# Shaping a nanobody against an ArsR family regulator

The target is an ArsR family transcriptional regulator from the Rhizobium/Agrobacterium group. The site is mostly helical and mixes hydrophobic, polar and charged side chains.

Target sequence: MKRASTLLTAMSNPRRLQVLSLIARQEIAVGVLAEQIGLSQSALSQHLAKLRRAGSVKTRRDSQHTYYSCRSAAVLTVLSALEAIAWTEQAAAPSRAKAKVAG

Starting nanobody (VHH): QVQLVETGGGLVQPGGSLRLSCTASGYTYSPDSSNWVRQAPGKGLEWLSGIFSYEGQIYYVDSVKGRFTISRDNAKNTLYLQMNSLQPDDTAVYFCARRGSILIGQPKIYWGQGTQVTVSS

Predicted complex (target, then binder):
């Protein structure tokens, strides 16, 4: 499906994954988002434009700020799967578990 | 400072049920992933299930699907694992674990101390 491919293409960038992860949790003003990610507002704006064109984000404007959020079920499902895959690939040791380093 | 305290472990007969709880304190970051992981005697860690912050998506490893149910109470900052139809090979130390988001560079895992579950006749 072309919409699925368009979405995955928009998400296939480390910065855009960070953006989506942050704005999926709460609505965030653009200036705050740029600061949290460590991008200039112009660089962030280019990423946000790609996300908007894919239909993955929503915007809201008040008199002082533009806010971004994400409520796309498809995006949220992909983000969750990525987080879960990290758990299945990682054997994080509890305090009693033996590490590779003797210890 | 994040602290996780598991309760609810114990000795149960095969076919029995237990409900584990994990209460978090000192944790102000939300959303996060909240997970159950176990370690059977002489074995490595096995991730069992997690709830993920975006929409509360839930995943299970196949070996516990249909028998275990993860849930949470956000008002009490408590994660639960309902374990039904327990068998001897479910015997393990059960840990709750939380992590921020690997996608935003927060890979640190906070572990509880674990609670022992023993399934034996």
């Amino acid at each position: 499906m072309k919409r699925a491919s368009t979405l995955l293409t928009a998400m296939s960038n480390p910065r855009r994954l960070q953006v989506l992860s942050l704005i999926a949790r709460q609505e965030i003003a653009v200036g705050v988002l740029a600061e949290q990610i460590g991008l200039s507002q112009s660089a962030l704006s280019q990423h946000l434009a790609k996300l908007r064109r894919a239909g993955s984000v929503k915007t809201r404007r008040d008199s002082q700020h533009t806010y971004y959020s994400c409520r796309s079920a498809a995006v949220l499902t992909v983000l969750s799967a990525l987080e879960a895959i990290a758990w299945t690939e990682q054997a994080a040791a509890p305090s009693r578990a033996k590490a590779k380093v003797a210890g | 400072q994040v602290q996780l305290v598991e309760t609810g472990g114990g000795l149960v007969q095969p076919g029995g049920s237990l409900r584990l709880s994990c209460t978090a304190s000192g944790y102000t970051y939300s959303p996060d992933s909240s997970n159950w992981v176990r370690q059977a005697p002489g074995k490595g860690l096995e991730w069992l299930s997690g709830i993920f912050s975006y929409e509360g998506q839930i995943y299970y490893v196949d070996s516990v699907k249909g028998r275990f149910t993860i849930s949470r109470d956000n008002a009490k900052n408590t994660l639960y694992l309902q374990m039904n139809s327990l068998q001897p090979d479910d015997t393990a130390v059960y840990f709750c674990a939380r992590r921020g988001s690997i996608l935003i560079g927060q890979p640190k895992i906070y572990w509880g101390q674990g609670t022992q579950v023993t399934v034996s006749s």

Residues are numbered sequentially along each chain, without an antibody numbering scheme. Every substitution is in the binder, whose binding loops are CDR1, CDR2 and CDR3, and each variant is compared with the incumbent, the best design so far. All structures and binding effects are computed estimates, untested by experiment.

## 1. Y29W and N35R

Problem: If we introduce Y29W and N35R, should we expect improvement?

Solution: No, expect a decline. Binder Asn35 hydrogen-bonds to and rests against target Trp87, while binder Tyr29 has no steady contact. Arginine may crowd the tryptophan, but the variant yields no reliable pose to confirm this.

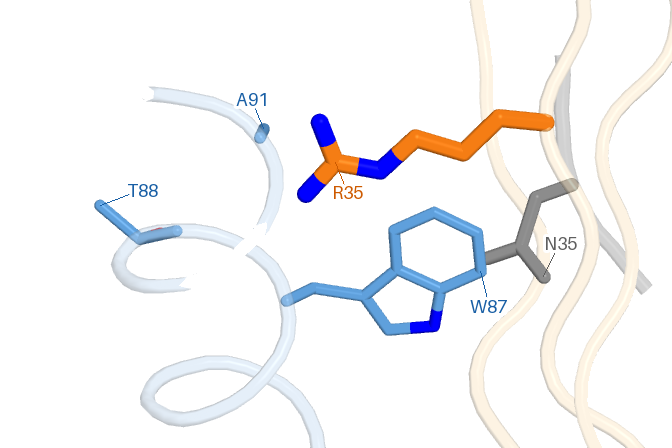
N35R near target Trp87, Thr88 and Ala91, with the old side chain gray, the new one orange and target residues blue. Dashes in these pictures mark polar contacts in a single prediction; the text goes by what most predictions agree on, which may be fewer bonds.

## 2. Y29K, S33R, Y54I and L103K

Problem: Y29K, S33R, Y54I and L103K: keep or toss?

Solution: Toss; predicted binding worsens. The binder gives up Ser33, which hydrogen-bonds to target Trp87, along with Tyr54 and Leu103, which both meet target Ser21, Leu79 and Glu83. The variant cannot be placed with confidence, so the cause stays open.

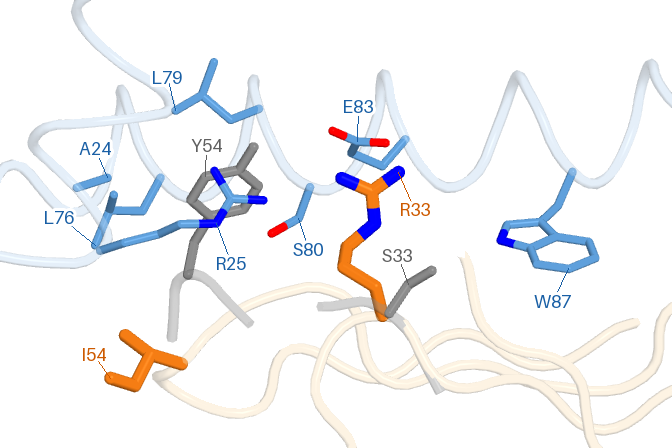
Y54I and S33R laid onto the earlier pose, near target Leu79, Glu83 and Trp87.

## 3. A97Y

Problem: Is A97Y a good idea or a bad idea for binding?

Solution: A bad idea; modeled binding drops. The binder's small Ala97 lies against target Trp87. A tyrosine ring probably lacks room there, although no dependable pose emerges.

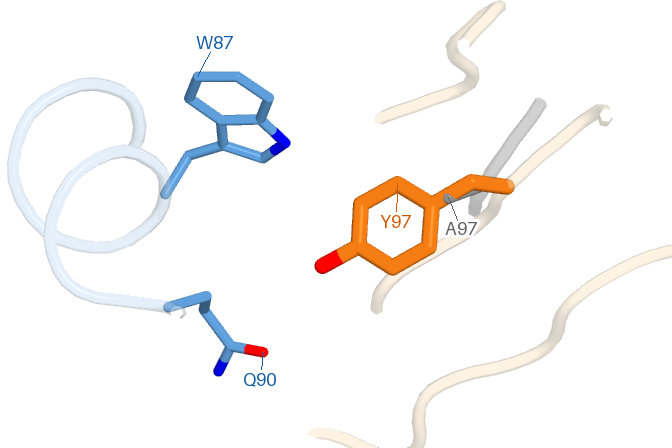
A97Y near target Trp87 and Gln90.

## 4. S30D and I104F

Problem: Is the variant with S30D and I104F worth pursuing?

Solution: Yes, it is predicted to bind better and becomes the incumbent. In CDR3, Phe104 meets target Gln18 and Leu22 as isoleucine did, perhaps covering them more fully with its ring. Binder Leu103 trades target Leu79 and Glu83 for Leu17 and a backbone hydrogen bond to Gln18. Binder position 30, previously without steady contact, now grazes target Arg25. Either substitution could contribute.

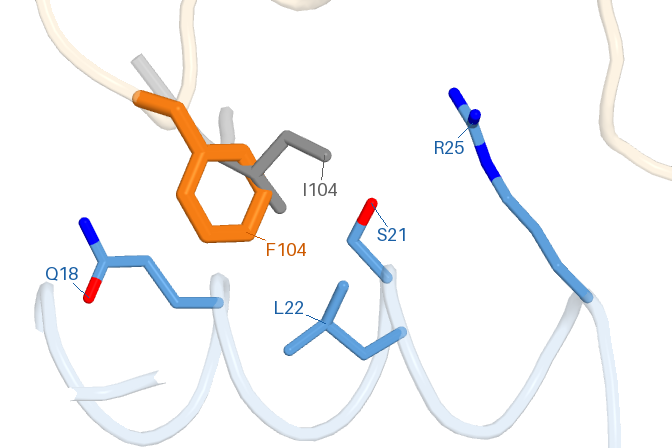
I104F near target Gln18, Ser21, Leu22 and Arg25.

## 5. D32I and E55N

Problem: Should we expect D32I and E55N to improve the binder?

Solution: Yes, improvement is expected, and both carry forward. Binder Asp32 forms a salt bridge with target Arg25 but sits near the like-charged Glu83; isoleucine packs against both. In CDR2, Asn55 exchanges glutamate's salt bridge to target Arg71 for a hydrogen bond to Ser80, still touching Leu76. Reduced repulsion and the new bond may outweigh the lost bridges.

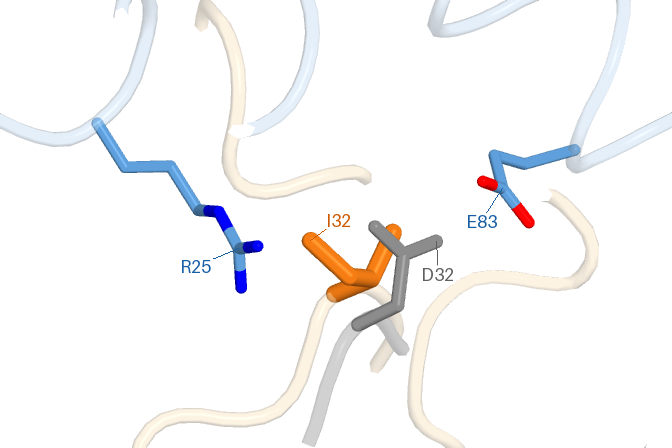
D32I beside target Arg25 and Glu83.

## 6. Y29S, I32S, R99A and I102F

Problem: Y29S, I32S, R99A and I102F: keep or toss?

Solution: Keep; computed binding improves, giving a new incumbent. Binder Phe102 retains the backbone hydrogen bond to target Glu83 and extends its packing from Ala86 to Trp87 and Gln90. Binder Ala99 loses arginine's bonds to target Glu83 but still touches Trp87, possibly making room for the new ring. In CDR1, Ser32 replaces packing with a hydrogen bond to target Arg25, while position 29 stays unengaged. No substitution can be credited alone.

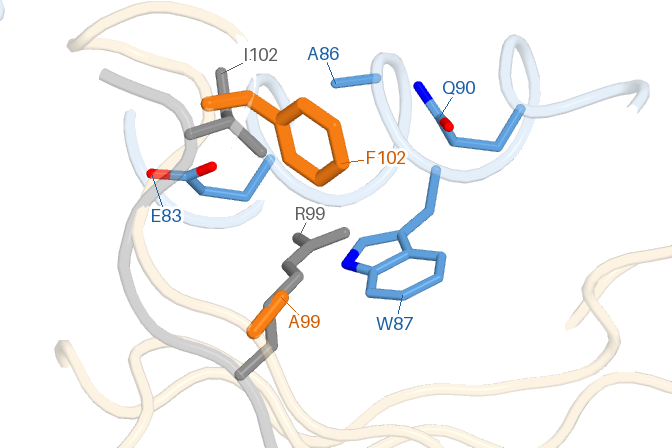
I102F and R99A near target Glu83, Ala86, Trp87 and Gln90.

## 7. F104L

Problem: F104L: good idea or bad idea?

Solution: Neither, really; predicted binding holds about steady, and the incumbent stays. Binder Leu104 keeps target Gln18 and Leu22 but no longer reaches Ile37. Binder Leu103 moves from target Leu17 and Gln18 to Ser21, Leu82 and Glu83, which may compensate.

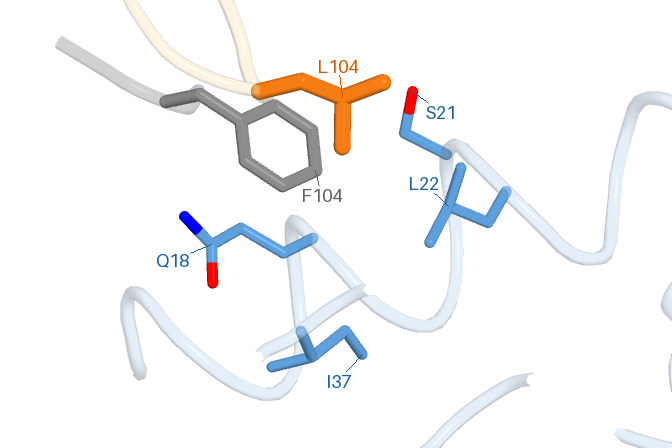
F104L near target Gln18, Ser21, Leu22 and Ile37.

## 8. P31N, Y54H, S101I and L103I

Problem: Is combining P31N, Y54H, S101I and L103I worth pursuing?

Solution: No, it is predicted to bind far worse. The pose shifts, and binder His54 lacks tyrosine's hydrogen bonds to target Ser21 and Glu83. Binder Ile101, having no hydroxyl, also loses a bond to target Glu83, while binder Asn31 and Ile103 find no steady partner. The missing hydrogen bonds plausibly contribute.

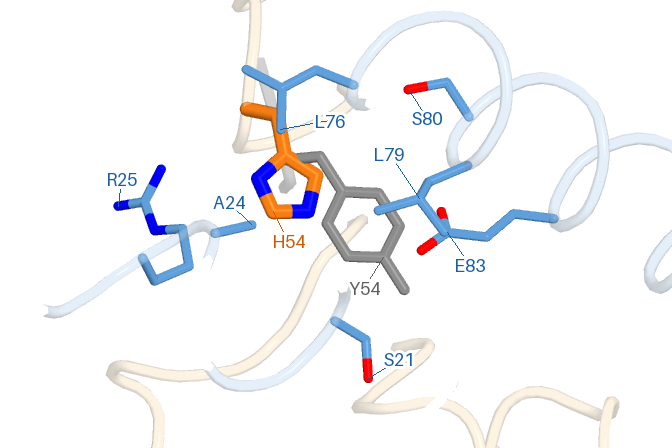
Y54H near target Ser21, Ala24, Arg25, Leu76 and Glu83.

## 9. F52M

Problem: If we introduce F52M, should the binder improve?

Solution: Yes, improvement is expected, and methionine carries forward. Binder Met52 keeps phenylalanine's contacts with target Ser80, Glu83 and Ala84 but leaves Trp87. Binder Tyr59 gains a hydrogen bond to the backbone of target Ala81, while some other contacts disappear. A flexible chain may fit this helix better than a rigid ring, though the contacts alone do not settle it.

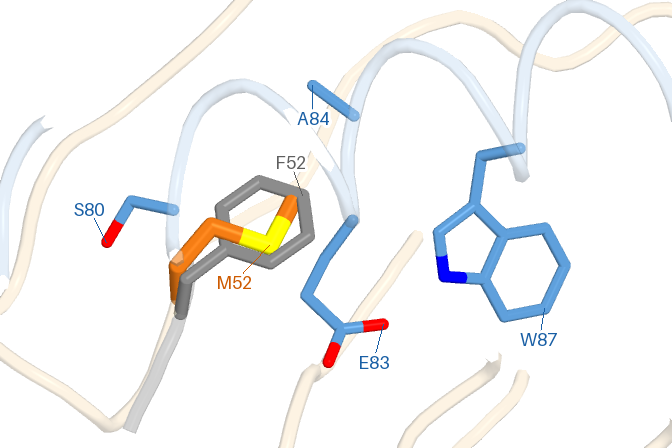
F52M near target Ser80, Glu83, Ala84 and Trp87.

## 10. L103D and F104V

Problem: L103D and F104V: keep or toss?

Solution: Toss; modeled binding worsens sharply. Binder Leu103 and Phe104 cover target Leu17, Gln18, Leu22 and Ile37. In the shifted pose, the aspartate has no steady contact and the valine only brushes target Gln36. A charge and a shorter side chain probably suit this largely hydrophobic patch poorly.

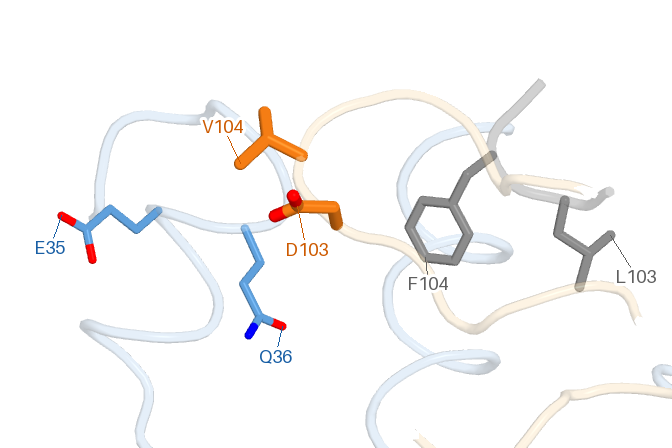
L103D and F104V near target Glu35 and Gln36, with the old binder laid onto the new pose.

## 11. D30Q, A99I, F104A and I109V

Problem: Are D30Q, A99I, F104A and I109V a good idea together?

Solution: No; predicted binding drops steeply. Binder Ala104 loses the patch around target Leu22, and binder Gln30 loses a backbone hydrogen bond to target Arg25. Binder Ile99 still touches target Trp87, but binder Val109 leaves it for target Gln90. Reduced hydrophobic coverage is one likely cause.

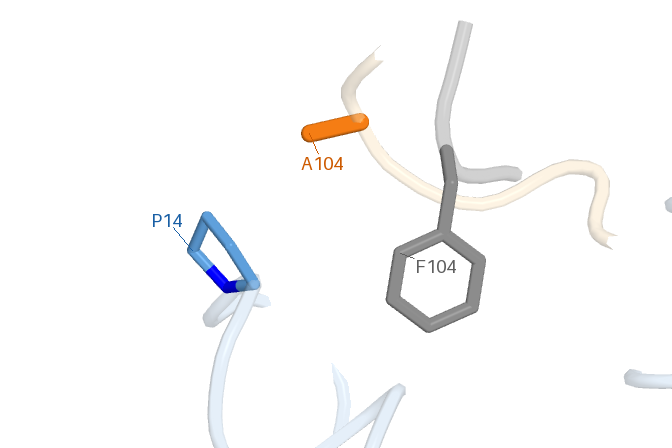
F104A and target Pro14, with the old binder laid onto the new pose.

## 12. Y59H

Problem: Is the Y59H variant worth pursuing?

Solution: No, computed binding is worse. Binder His59 still lies on target Ser80, Ala81 and Ala84, but hydrogen-bonds to Ser80 instead of the Ala81 backbone. Binder Asn55 loses its bond to target Ser80, though binder Gln57 gains one to target Thr77. Tyrosine's longer reach seems to matter.

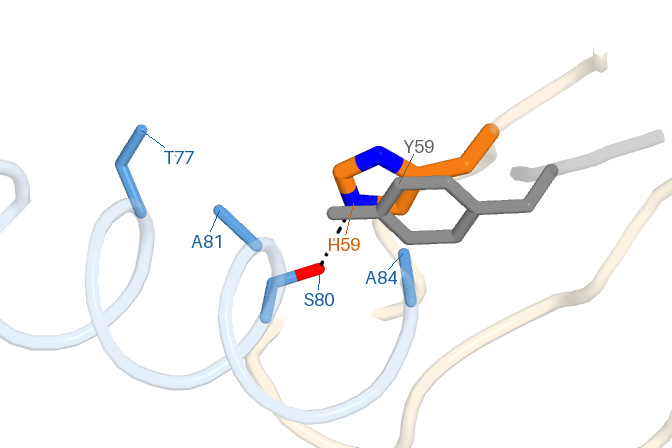
Y59H near target Thr77, Ser80, Ala81 and Ala84.

## 13. Y59R and L103I

Problem: Should we expect improvement from Y59R and L103I?

Solution: No, expect a large decline. Binder Arg59 loses tyrosine's packing on target Ser80 and its bond to the Ala81 backbone. Binder Ile103 still touches target Leu17 but lacks the backbone bond to Gln18, and CDR1 loses hydrogen bonds to target Arg25. This fits a preference for tyrosine at binder position 59, without isolating it.

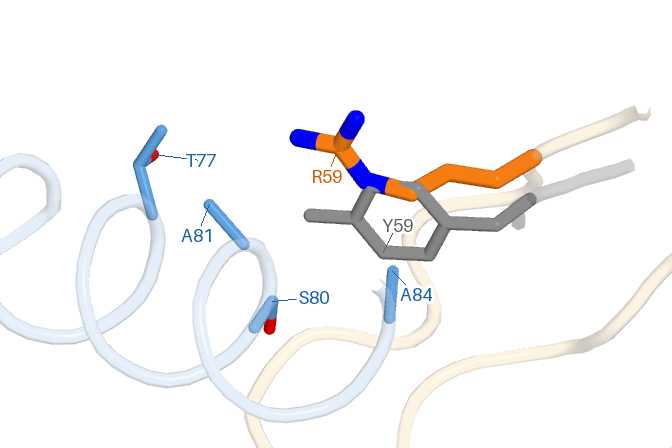
Y59R near target Thr77, Ser80, Ala81 and Ala84.

## 14. S32P and F104L

Problem: S32P and F104L: keep or toss?

Solution: Toss; predicted binding is far worse. Binder Pro32 loses serine's hydrogen bond to target Arg25, binder Leu104 again misses target Ile37, and binder Tyr54 loses its bond to target Glu83. Since F104L alone is about neutral on an earlier incumbent, suspicion falls on proline, whose constrained backbone may distort CDR1.

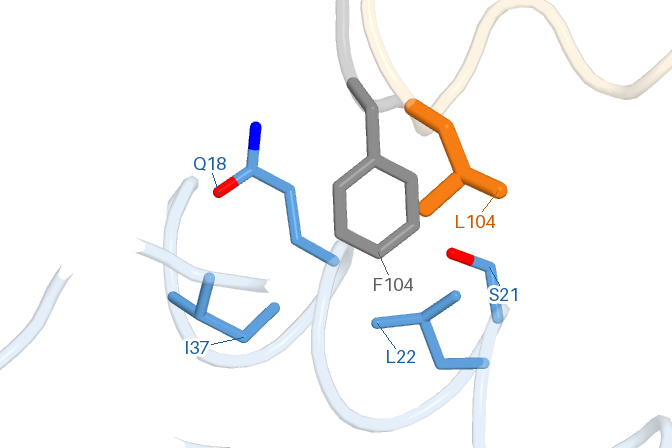
F104L near target Gln18, Ser21, Leu22 and Ile37.

## 15. S101G and F102V

Problem: S101G and F102V: good idea or bad idea?

Solution: Bad idea; expected affinity falls. Binder Ser101 and the backbone of binder Phe102 hydrogen-bond to target Glu83, and the ring covers target Ala86, Trp87 and Gln90. These contacts vanish as the pose shifts, leaving glycine just grazing target Arg25. Added flexibility and reduced bulk may both loosen CDR3.

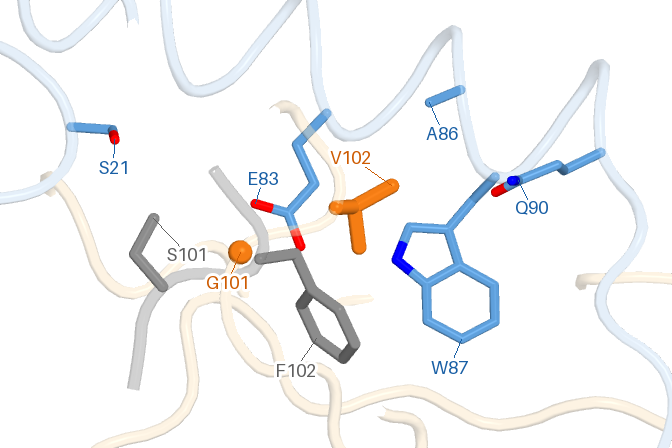
F102V and S101G near target Glu83, Ala86, Trp87 and Gln90.

## 16. P31Y and M52I

Problem: Is the variant with P31Y and M52I worth pursuing?

Solution: No, it is modeled to bind worse. The backbone at binder positions 30 and 31 stops hydrogen-bonding to target Arg25. Binder Ile52 keeps target Ser80 and Glu83 but loses Ala84. Proline may help shape CDR1, or branched isoleucine may fit the helix less well than methionine.

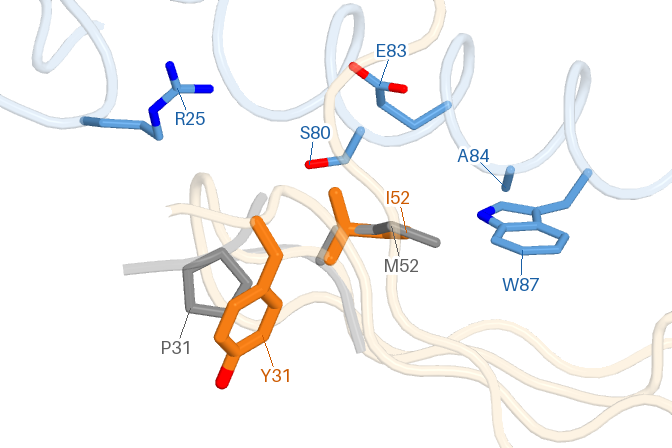
M52I and P31Y near target Arg25, Ser80, Glu83 and Ala84.

## 17. P31Y, Y54L, Q57L and F104K

Problem: If we introduce P31Y, Y54L, Q57L and F104K, should binding improve?

Solution: No, expect a steep decline. Binder Leu54 retains some packing but cannot make tyrosine's hydrogen bonds to target Ser21 and Glu83. Binder Lys104 keeps only target Leu22. Binder Tyr31 preserves the backbone bond to target Arg25 this time, and binder Leu57 meets target Thr77, so Y54L and F104K are the likelier causes.

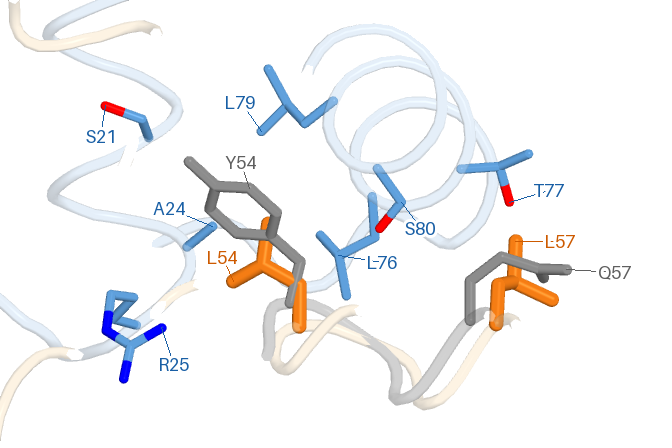
Y54L and Q57L near target Ser21, Ala24, Arg25, Thr77 and Leu79.

## 18. S32D and F102I

Problem: S32D and F102I: keep or toss?

Solution: Toss; computed binding worsens greatly. The pose shifts, and binder Asp32 loses serine's bond to target Arg25. Binder Ile102 keeps target Ala86 and Trp87 but loses Gln90 and the backbone bond to Glu83. Returning a negative charge near that glutamate may hurt, as may removing the ring.

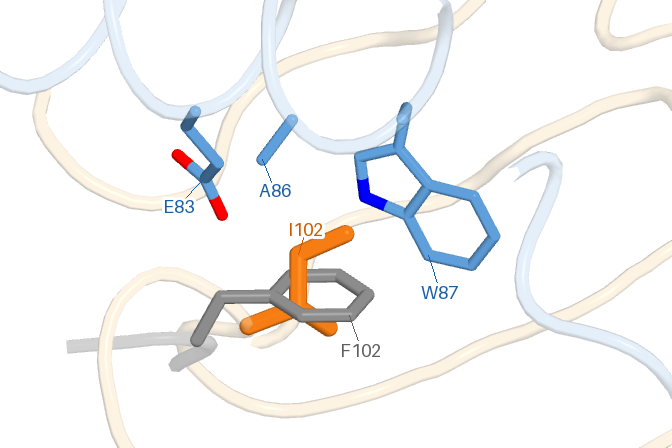
F102I near target Glu83, Ala86 and Trp87, with the old binder laid onto the new pose.

## 19. Y54R

Problem: Is Y54R a good idea or a bad idea?

Solution: A bad idea; predicted binding drops sharply. Binder Arg54 keeps a hydrogen bond to target Ser21 and forms a salt bridge with Glu83, yet loses packing on Ser21, Ala24, Arg25, Leu76 and Ser80. This lone substitution suggests that charge pairing cannot replace the broad fit of tyrosine's ring.

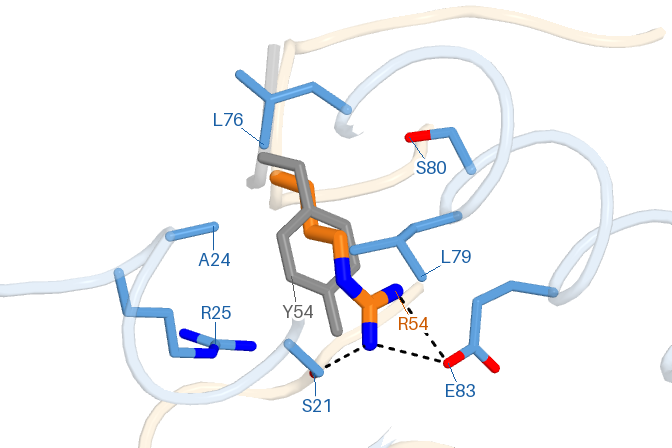
Y54R near target Ser21, Ala24, Arg25, Leu76, Leu79 and Glu83.

## The resulting design

Variant 9 is the best overall and is predicted to bind far better than the start. It carries Y29S, S30D, D32S, F52M, E55N, R99A, I102F and I104F, and its interface is modeled with confidence.

Final sequence: QVQLVETGGGLVQPGGSLRLSCTASGYTSDPSSSNWVRQAPGKGLEWLSGIMSYNGQIYYVDSVKGRFTISRDNAKNTLYLQMNSLQPDDTAVYFCARAGSFLFGQPKIYWGQGTQVTVSS

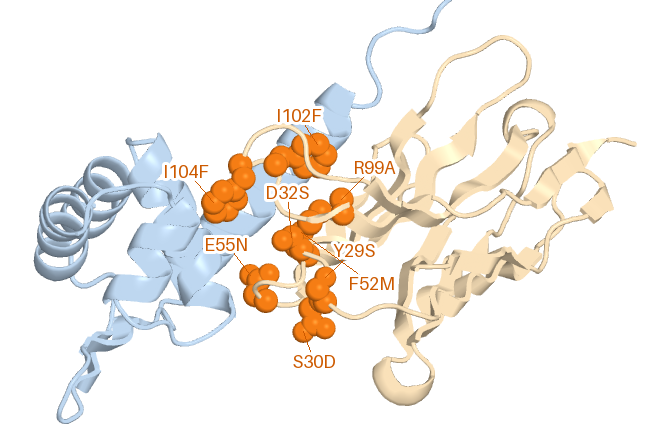
The whole final complex, with the target pale blue, the binder pale orange and side chains that differ from the start as orange spheres.

## What this target wants from a binder

Single substitutions give the clearest evidence, and it centers on CDR2. The predictions favor binder Tyr54, combining broad packing with hydrogen bonds to target Ser21 and Glu83; binder Tyr59, reaching the backbone of target Ala81; and flexible binder Met52 along the same helix.

Combined substitutions support more tentative preferences. In CDR3, the predictions favor Ser101 for its hydroxyl, Phe102 for its ring, and large hydrophobic residues at 103 and 104, with leucine about matching phenylalanine at 104. Target Arg25 is well served by binder Ser32 and the neighboring CDR1 backbone. Target Trp87 sits among the binder's polar Ser33 and Asn35, small Ala99, and hydrophobic Trp47, Phe102 and Ile109.

On the binder, the predictions argue against tyrosine's bulk at 97 and against replacing the tyrosine at 54 or 59. They also disfavor, less directly, proline or aspartate at 32 and charged or small side chains at 103 and 104.